Designing a nanobody against an Ostreococcus CRAL-TRIO domain protein

The target is a CRAL-TRIO domain-containing protein from Ostreococcus, possibly a single domain of a longer chain. The site of interest comprises the target's helical residues M144, K145, W177, V178, T180, P181, V182, Q184 and I185, with loop residues D98 and T143.

Target sequence: MRASRDDASDDASDDAELLASAPDWLLAWFLRDRKLDADKARAKTLKYLEWRRSGYGESELKLSSEVAEEAASGKAVLLGERDAQNRPVVYVTLTKHDVETRELSRTCRLCVKLVDEALEQLRGEGAGAPETLMCVFDLRGFTMKNADIDFVKFFIKCIFDYFPKRISQVLLIEPPWVFTPVWQIVKPLMGKYAALVKQVKAKDAKAYFDPESTLFDA

Starting nanobody: QVQLQESGGGLVQAGGSLRLSCAASGHTSSIVVNGWFRQAPGKEREFVGAILNRDGIPSYADSVKDRFTISRDNAKNTVYLEMNNLKPEDTAVYYCAAATESGYGHRPGGPDIYWGQGTQVTVSS

Here is the predicted structure of the unmutated complex.
């Protein structure tokens, strides 16, 4: 092993190599996120790239049997239909998520896989496509066995750090009263992005979709 | 099964205070959220507040925010509602609720939510 040469590399050189490996669309995205502040965009991009290498590589997620097993319940899917603004929709059915039996890392990696798929669809559609997606959390039948605070904290990091401005709407469908103190934990963690979240009845959620949608029927 | 019993209700003058207790018995380790509701004569039962047992985080209805406090003693399996600056419109039967982690249709005989029998609070002007 030639460790002595590799050990002589400095952090600035490693950062430059990591940034050089990033696709142009990713660099442009963080530049827009930071309002063309190159230093802040560089820092946020490096944080993202380091994070992707820590177990969230796109090819790794696509090929992971563990992520596929987590998806098998149908708890979280990228819908075949778009919302009324033509945004891809990640739909989460909370009653299919059991905190006691899940492995958190698999749940987090499934989340990222679905976001990756939604964003890949948007890039494939070119100019005129939306740049954002919607998340729906269906809380009908929600009980406290479904209340995954650790996952919610991860989801919030995605909104702030990893996929800034990529999720433009979050719907909570029919949250029951037992959810109220959970929301009291979550709301301050979201800060200004709490405004993305709408708690709605199923009948009112239909307004976010094509009138022909059957998504909230029965 | 879970059984809930409220106590501490009574008659109080406006501006006064009361503390309600809700003692839980039975399969209490399954309780994850405790709640308080109230029902005034001729009205529907309304939400007062709730507390997440794991973290002790309370939440309140706007009408009672800053006047009511929910707390829990995990060792005694008891949840409290401390009511301050009481108003005549706070007059109601107060009910304790407990939500369990059950959400499976597999558990025989048990609902997801258990209710107490209620305790009367009367606030005189």
């Amino acid at each position: 092993m030639r460790a002595s040469r590799d050990d002589a590399s400095d952090d600035a050189s490693d950062d430059a190599e990591l940034l050089a490996s990033a696709p142009d669309w990713l660099l442009a995205w963080f530049l827009r996120d930071r309002k063309l502040d190159a230093d802040k965009a560089r820092a946020k991009t490096l944080k993202y790239l380091e994070w992707r290498r820590s177990g969230y590589g796109e090819s790794e997620l696509k090929l992971s049997s563990e992520v596929a097993e987590e998806a098998a319940s149908g708890k979280a899917v990228l819908l075949g239909e778009r919302d009324a603004q033509n945004r891809p929709v990640v739909y989460v059915t909370l009653t299919k998520h059991d905190v006691e039996t899940r492995e958190l890392s698999r749940t987090c990696r499934l989340c990222v896989k679905l976001v990756d798929e939604a964003l890949e669809q948007l890039r494939g559609e070119g100019a005129g496509a939306p740049e954002t997606l919607m998340c729906v959390f269906d809380l009908r039948g929600f009980t406290m066995k479904n209340a995954d605070i650790d996952f919610v904290k991860f989801f919030i990091k995605c909104i702030f750090d990893y996929f800034p401005k990529r999720i433009s709407q979050v719907l909570l469908i029919e949250p029951p009263w037992v959810f109220t103190p959970v929301w009291q934990i979550v709301k301050p963690l979201m800060g200004k992005y709490a405004a993305l979240v709408k708690q709605v009845k199923a009948k009112d959620a239909k307004a976010y979709f094509d009138p022909e949608s059957t998504l909230f029927d029965a | 099964q879970v059984q809930l019993q409220e106590s501490g209700g009574g008659l109080v003058q406006a501006g006064g205070s009361l503390r309600l207790s809700c003692a839980a018995s039975g399969h209490t380790s399954s309780i994850v959220v405790n709640g308080w509701f109230r029902q005034a004569p001729g009205k529907e039962r309304e939400f007062v507040g709730a507390i997440l047992n794991r973290d002790g985080i309370p939440s309140y209805a706007d009408s009672v925010k800053d006047r009511f406090t929910i707390s829990r003693d995990n060792a005694k399996n008891t949840v409290y509602l401390e009511m301050n600056n009481l108003k005549p419109e706070d007059t109601a039967v107060y009910y304790c609720a407990a939500a369990t982690e059950s959400g499976y249709g597999h558990r025989p005989g048990g609902p997801d939510i258990y209710w107490g029998q209620g305790t009367q609070v009367t606030v005189s002007s």

All structures and binding changes described here come from computation, and none is measured. Residues are numbered sequentially along each chain, without an antibody numbering scheme. Every swap is in the binder, and each mutant is compared with the parent, the best design up to that point. The first parent is the starting nanobody, which has no reliable placement on the target.

1. Q: What does I51->T do? It puts a small, polar side chain in CDR2, where I51 has no assignable contacts because the parent's placement is uncertain. A: The mutant is predicted to bind worse and is dropped. Its placement is also uncertain, so contacts cannot explain the result.

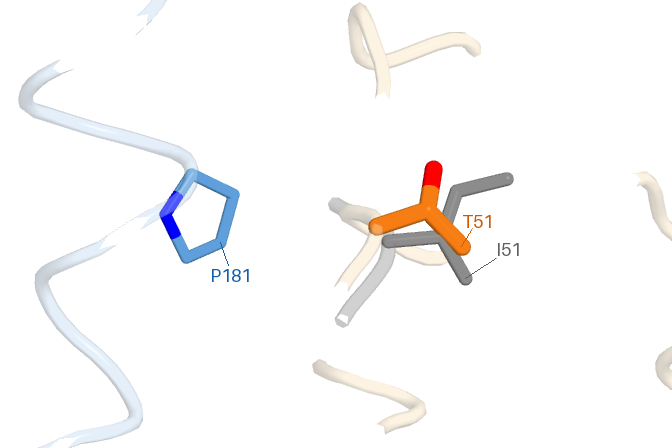
I51->T near target P181, with the old side chain in gray, the new one in orange and the target's residue in blue. Dashes in these pictures mark polar contacts in a single prediction; only those that persist from model to model count as bonds in the text.

2. Q: How does V32->I + D55->T fare? The first swap enlarges a CDR1 side chain and the second removes a negative charge from CDR2. Neither old residue has a known partner. A: This is a predicted loss, and the parent stays. No dependable complex emerges, and the effects of the two swaps cannot be separated.

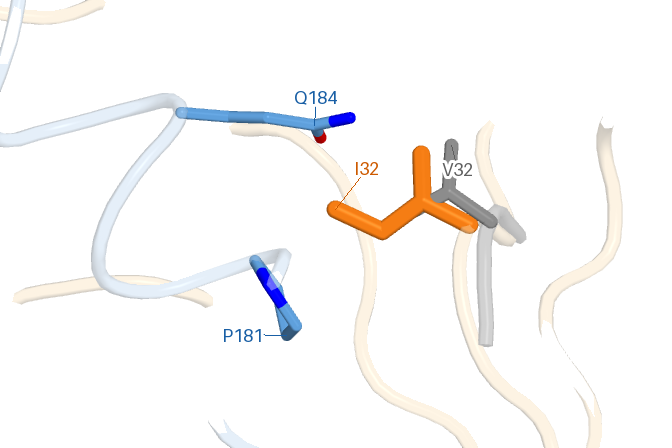
V32->I with target P181 and Q184, the old binder laid onto the new pose.

3. Q: What follows from R54->H, which replaces a long, positive CDR2 side chain of unknown contacts with a mostly neutral ring? A: The swap is predicted to diminish binding and is not kept. The mutant's position on the target remains unresolved, leaving no structural reason to offer.

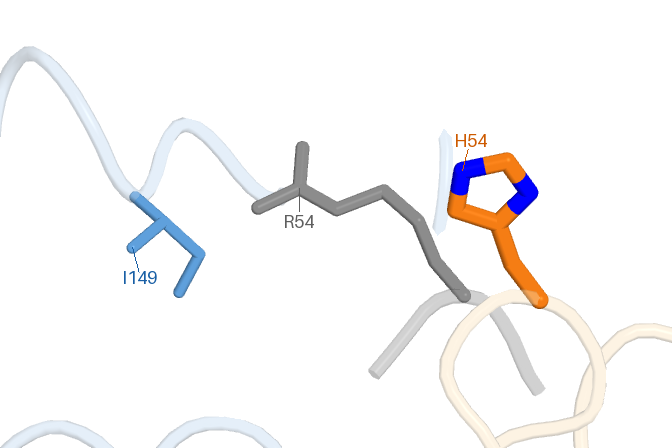
R54->H with target I149.

4. Q: What is the effect of L52->S, which trades a hydrophobic CDR2 side chain, so far without defined contacts, for a small hydroxyl group? A: The mutant is predicted to bind worse and is set aside. Losing nonpolar surface may matter, but with neither design reliably placed, that is only a guess.

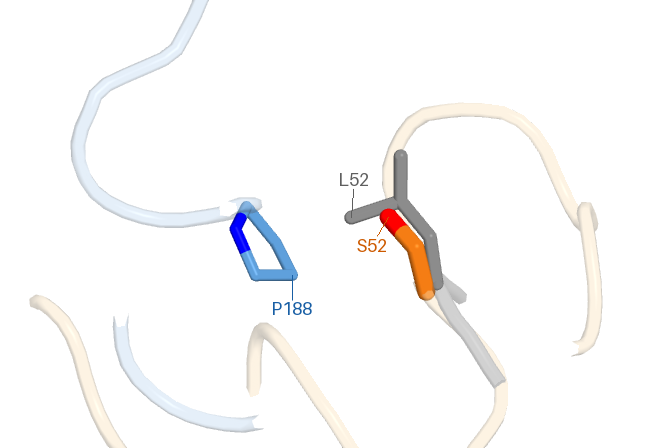
L52->S with target P188, the old binder laid onto the new pose.

5. Q: What happens with P58->D + A99->M + S102->V + G103->M? These add a negative charge to CDR2 and hydrophobic bulk to CDR3, all at positions without established contacts. A: Together they give a predicted loss, so none is carried forward. The binding mode is still undefined, and no single swap can be blamed.

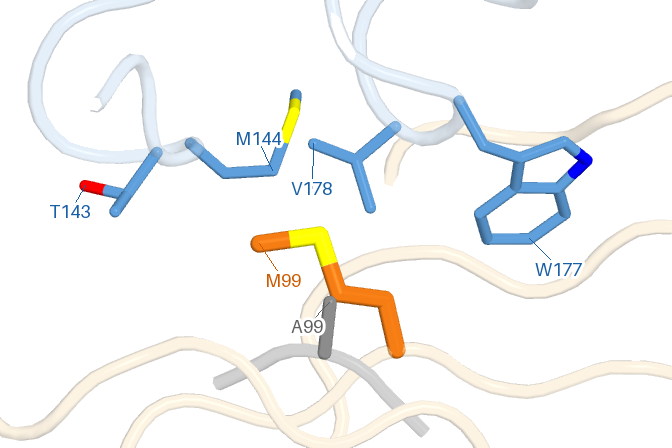
A99->M with target T143, M144, W177 and V178.

6. Q: How does I113->T compare with the parent? It makes a late CDR3 residue, whose contacts are likewise unknown, smaller and more polar. A: It is predicted to boost binding, and the mutant becomes the parent. The nanobody now has a credible placement, with T113 against the target's W177. Threonine keeps isoleucine's branched shape with less bulk, which may help CDR3 settle around the tryptophan ring.

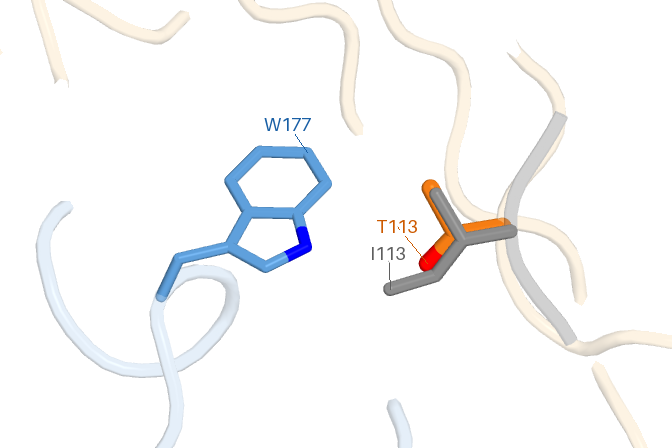
I113->T with target W177.

7. Q: What does A50->V do? In the parent, A50 of CDR2 rests against the target's P181, and valine adds two methyl groups there. A: The mutant is predicted to bind far worse and is discarded. It can no longer be placed reliably. Alanine probably fills the available space already, so a branched side chain would push the surfaces apart.

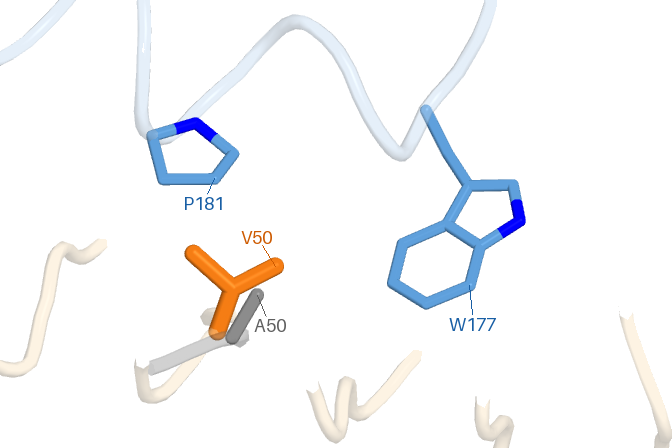
A50->V with target W177 and P181.

8. Q: What comes of V33->Y + E101->T? V33 of CDR1 lies against the target's M144 and W177, while E101 of CDR3 sits near the target's similarly charged E100. A: The result is a large predicted loss, and the parent stays. The defined binding mode disappears. Removing a like charge should be harmless electrostatically, so crowding by tyrosine is the likelier cause, although neither swap is tested alone.

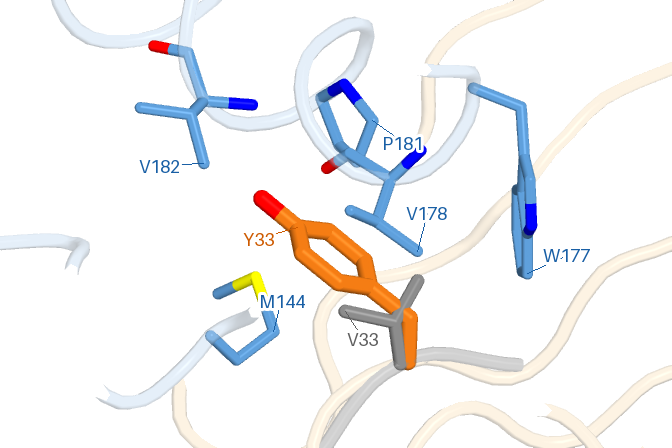
V33->Y with target M144, W177, V178, P181 and V182, the mutant laid onto the earlier design's pose.

9. Q: What does D55->T do on its own in the current parent? D55 of CDR2 only grazes the target's I185. A: The mutant is predicted to bind far better and becomes the parent. T55 makes no persistent target contact, so new packing does not explain the gain. Taking a charge away from a hydrophobic edge may lower the cost of shedding water. The same swap was in losing mutant 2, but alongside V32->I and without T113, so context appears to matter.

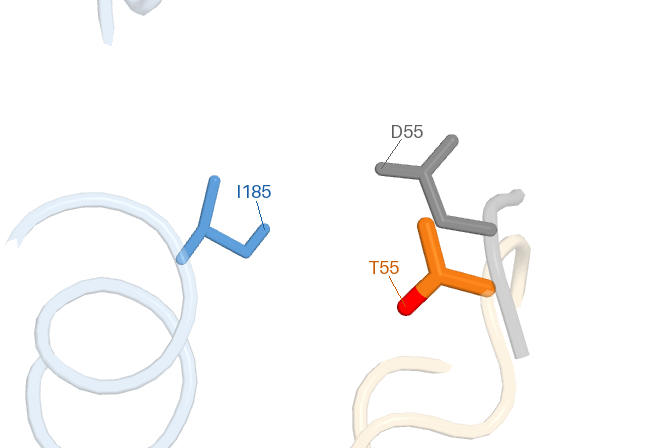
D55->T with target I185.

10. Q: How does P58->E fare? P58 of CDR2 makes only glancing contact with the target's Q184. A: The swap is predicted to diminish binding and is dropped. E58 brushes Q184 just as lightly, so the contacts say little. Proline may help hold the backbone in shape, or a negative charge may be unwelcome here. Either would fit mutant 5, though that had other swaps.

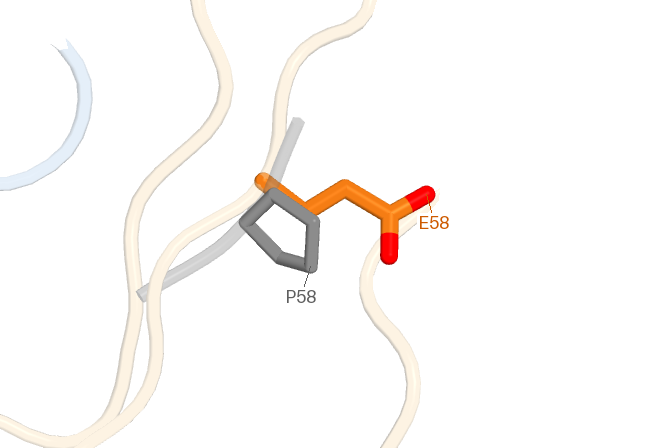
P58->E, with no target residue close enough to be drawn.

11. Q: What is the effect of I57->V + A99->N? I57 of CDR2 leans on the target's I185, and A99 of CDR3 on its W177. A: The pair brings a predicted gain, and both swaps are kept. V57 still meets I185, N99 reaches V178 as well as W177, and the binder's L52 gains contact with the target's V182. Trimming one side chain while extending the other may seat the binder more snugly, but the credit cannot be divided.

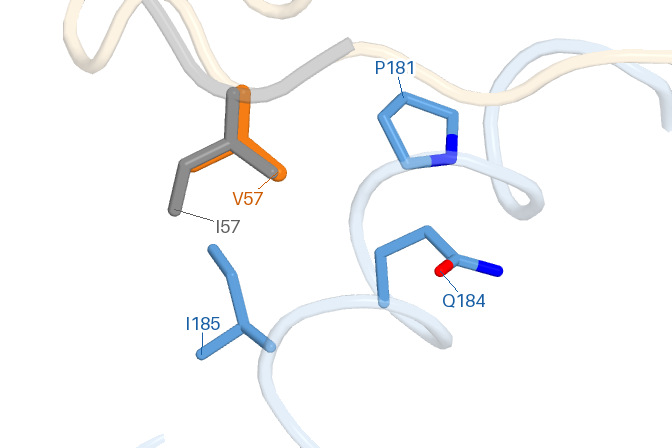
I57->V with target P181, Q184 and I185.

12. Q: What follows from V32->T? V32 of CDR1 touches the target's M144, and threonine has nearly the same shape, with a hydroxyl replacing a methyl. A: The mutant is predicted to bind better and takes over as parent. T32 keeps the M144 contact, and the binder's V57 now also meets the target's P181. A compact, partly polar residue may suit this spot, consistent with the larger isoleucine appearing in losing mutant 2, although that comparison is not clean.

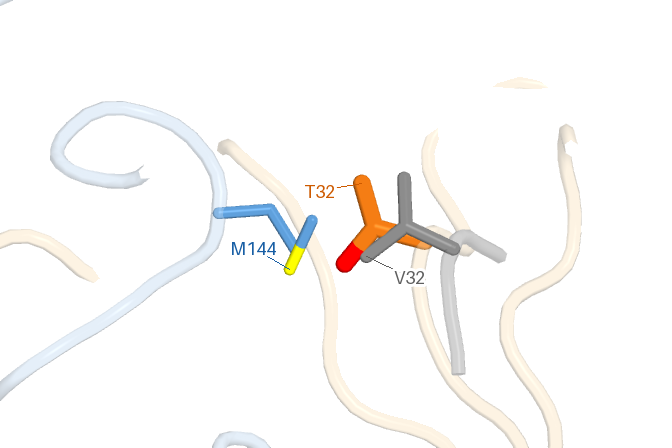
V32->T with target M144.

13. Q: What happens with N53->V + E101->L + H106->G + G109->S? E101 lies against the target's K145 and near its negative E100. N53 in CDR2 and H106 and G109 in CDR3 have no lasting target contacts. A: The set is predicted to boost binding, and all four swaps are carried forward. L101 retains the K145 contact without the like charge beside E100. The other three still make no lasting contact, and V57 loses its touch on P181. Relief of repulsion is a plausible reason, with leucine suiting lysine's hydrocarbon stem. However, no mutant isolates it, and mutant 8 also removed this charge yet lost.

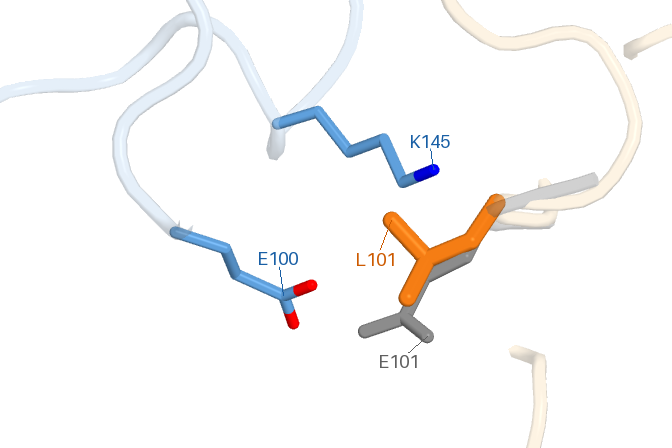
E101->L with target E100 and K145.

14. Q: How does V33->W + A50->F compare? V33 sits against the target's M144, W177 and V178, and A50 against its W177 and P181. Both become aromatic. A: The mutant is predicted to bind far worse and is rejected. No trustworthy placement remains. The two effects cannot be separated, but with mutants 7 and 8 this suggests that the center of the interface has little room for added bulk.

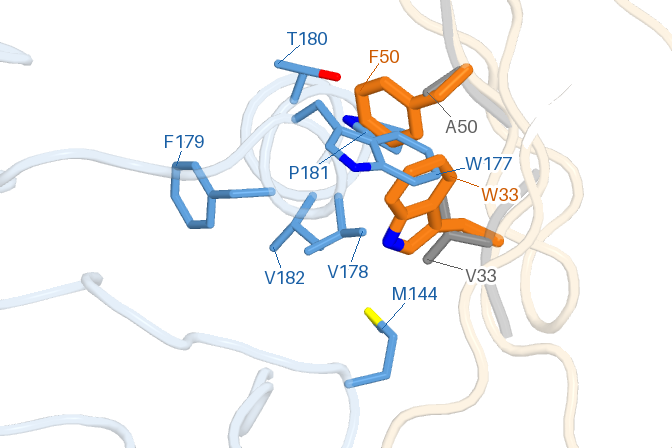
V33->W + A50->F with target M144, W177, V178, F179, T180, P181 and V182, the mutant laid onto the earlier design's pose.

15. Q: What does Y104->E do? Y104 of CDR3 just skims the target's D98. A: Predicted binding is about the same, so the parent stays. E104 has no steady partner on the target. The tyrosine contact probably contributes little, and glutamate may stay far enough from D98 to avoid repulsion.

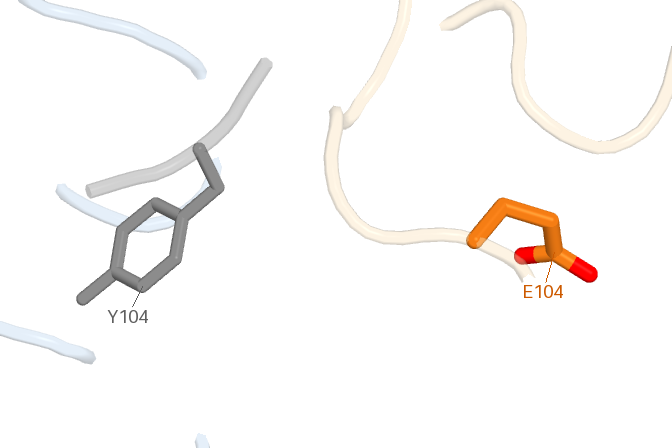
Y104->E, the old binder laid onto the new pose, with no target residue close enough to be drawn.

16. Q: What comes of S59->G? S59 of CDR2 hydrogen-bonds to the target's T180 and nestles against T180 and P181. A: Predicted binding is essentially unchanged, and the parent keeps its serine. G59 loses the hydrogen bond and only brushes T180, P181 and Q184. That bond may add little because water can satisfy the same polar groups in the unbound proteins.

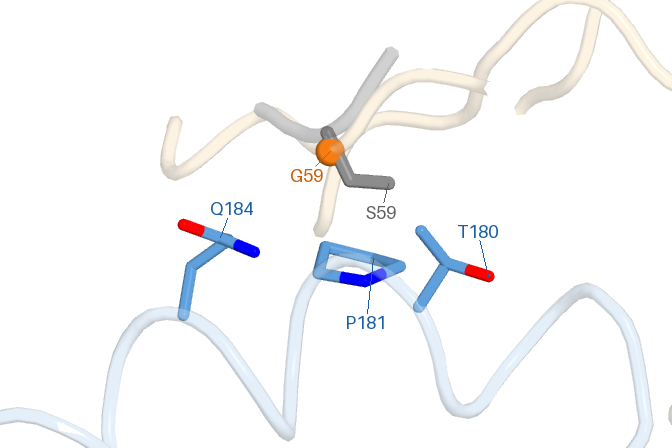
S59->G with target T180, P181 and Q184.

The best design overall is mutant 13, which carries V32->T + N53->V + D55->T + I57->V + A99->N + E101->L + H106->G + G109->S + I113->T. It is predicted to bind far better than the starting nanobody, and its interface is modelled with confidence.

Final nanobody: QVQLQESGGGLVQAGGSLRLSCAASGHTSSITVNGWFRQAPGKEREFVGAILVRTGVPSYADSVKDRFTISRDNAKNTVYLEMNNLKPEDTAVYYCAANTLSGYGGRPSGPDTYWGQGTQVTVSS

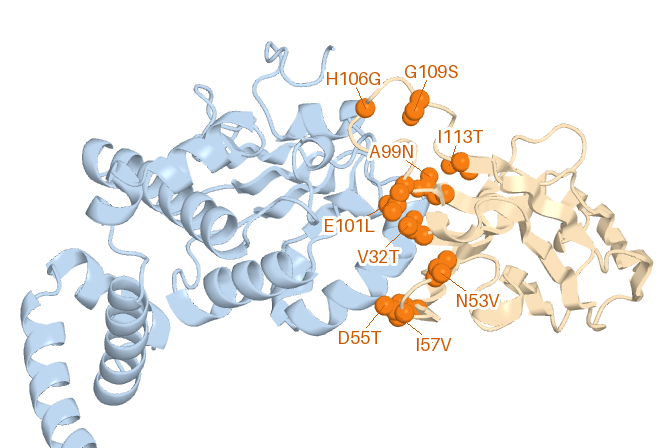
The whole final complex, with the target in pale blue, the binder in pale orange and the side chains that differ from the start as orange spheres.

The predictions favor a close fit to the target's largely hydrophobic helical surface, centered on W177. The binder surrounds that ring with framework aromatics F37 and F47 and the compact V33, A50, A97 and N99. Its L52 bridges the target's M144, P181 and V182, while T32 meets M144 and V57 covers I185. F37, F47 and A97 are never varied, so their importance is inferred from contacts alone.

At the margins, the favored designs have uncharged residues: threonine at binder position 55, and leucine at 101, beside the target's K145 and E100. Threonine at 113 accompanies the first credible placement, although it is not among the final contacts. Binder positions 59 and 104 tolerate the swaps tried, and the binder's R107 remains near the target's positive K145, a possible repulsion left untested.

What the predictions disfavor most is bulk at the center, whether anything tried that is larger than alanine at binder position 50 or, on less direct evidence, an aromatic at 33. They also argue against replacing P58 with an acidic residue. The preferred binder has small side chains where the surfaces meet closely, moderate hydrophobic ones around them, and no negative charge at 55 or 101.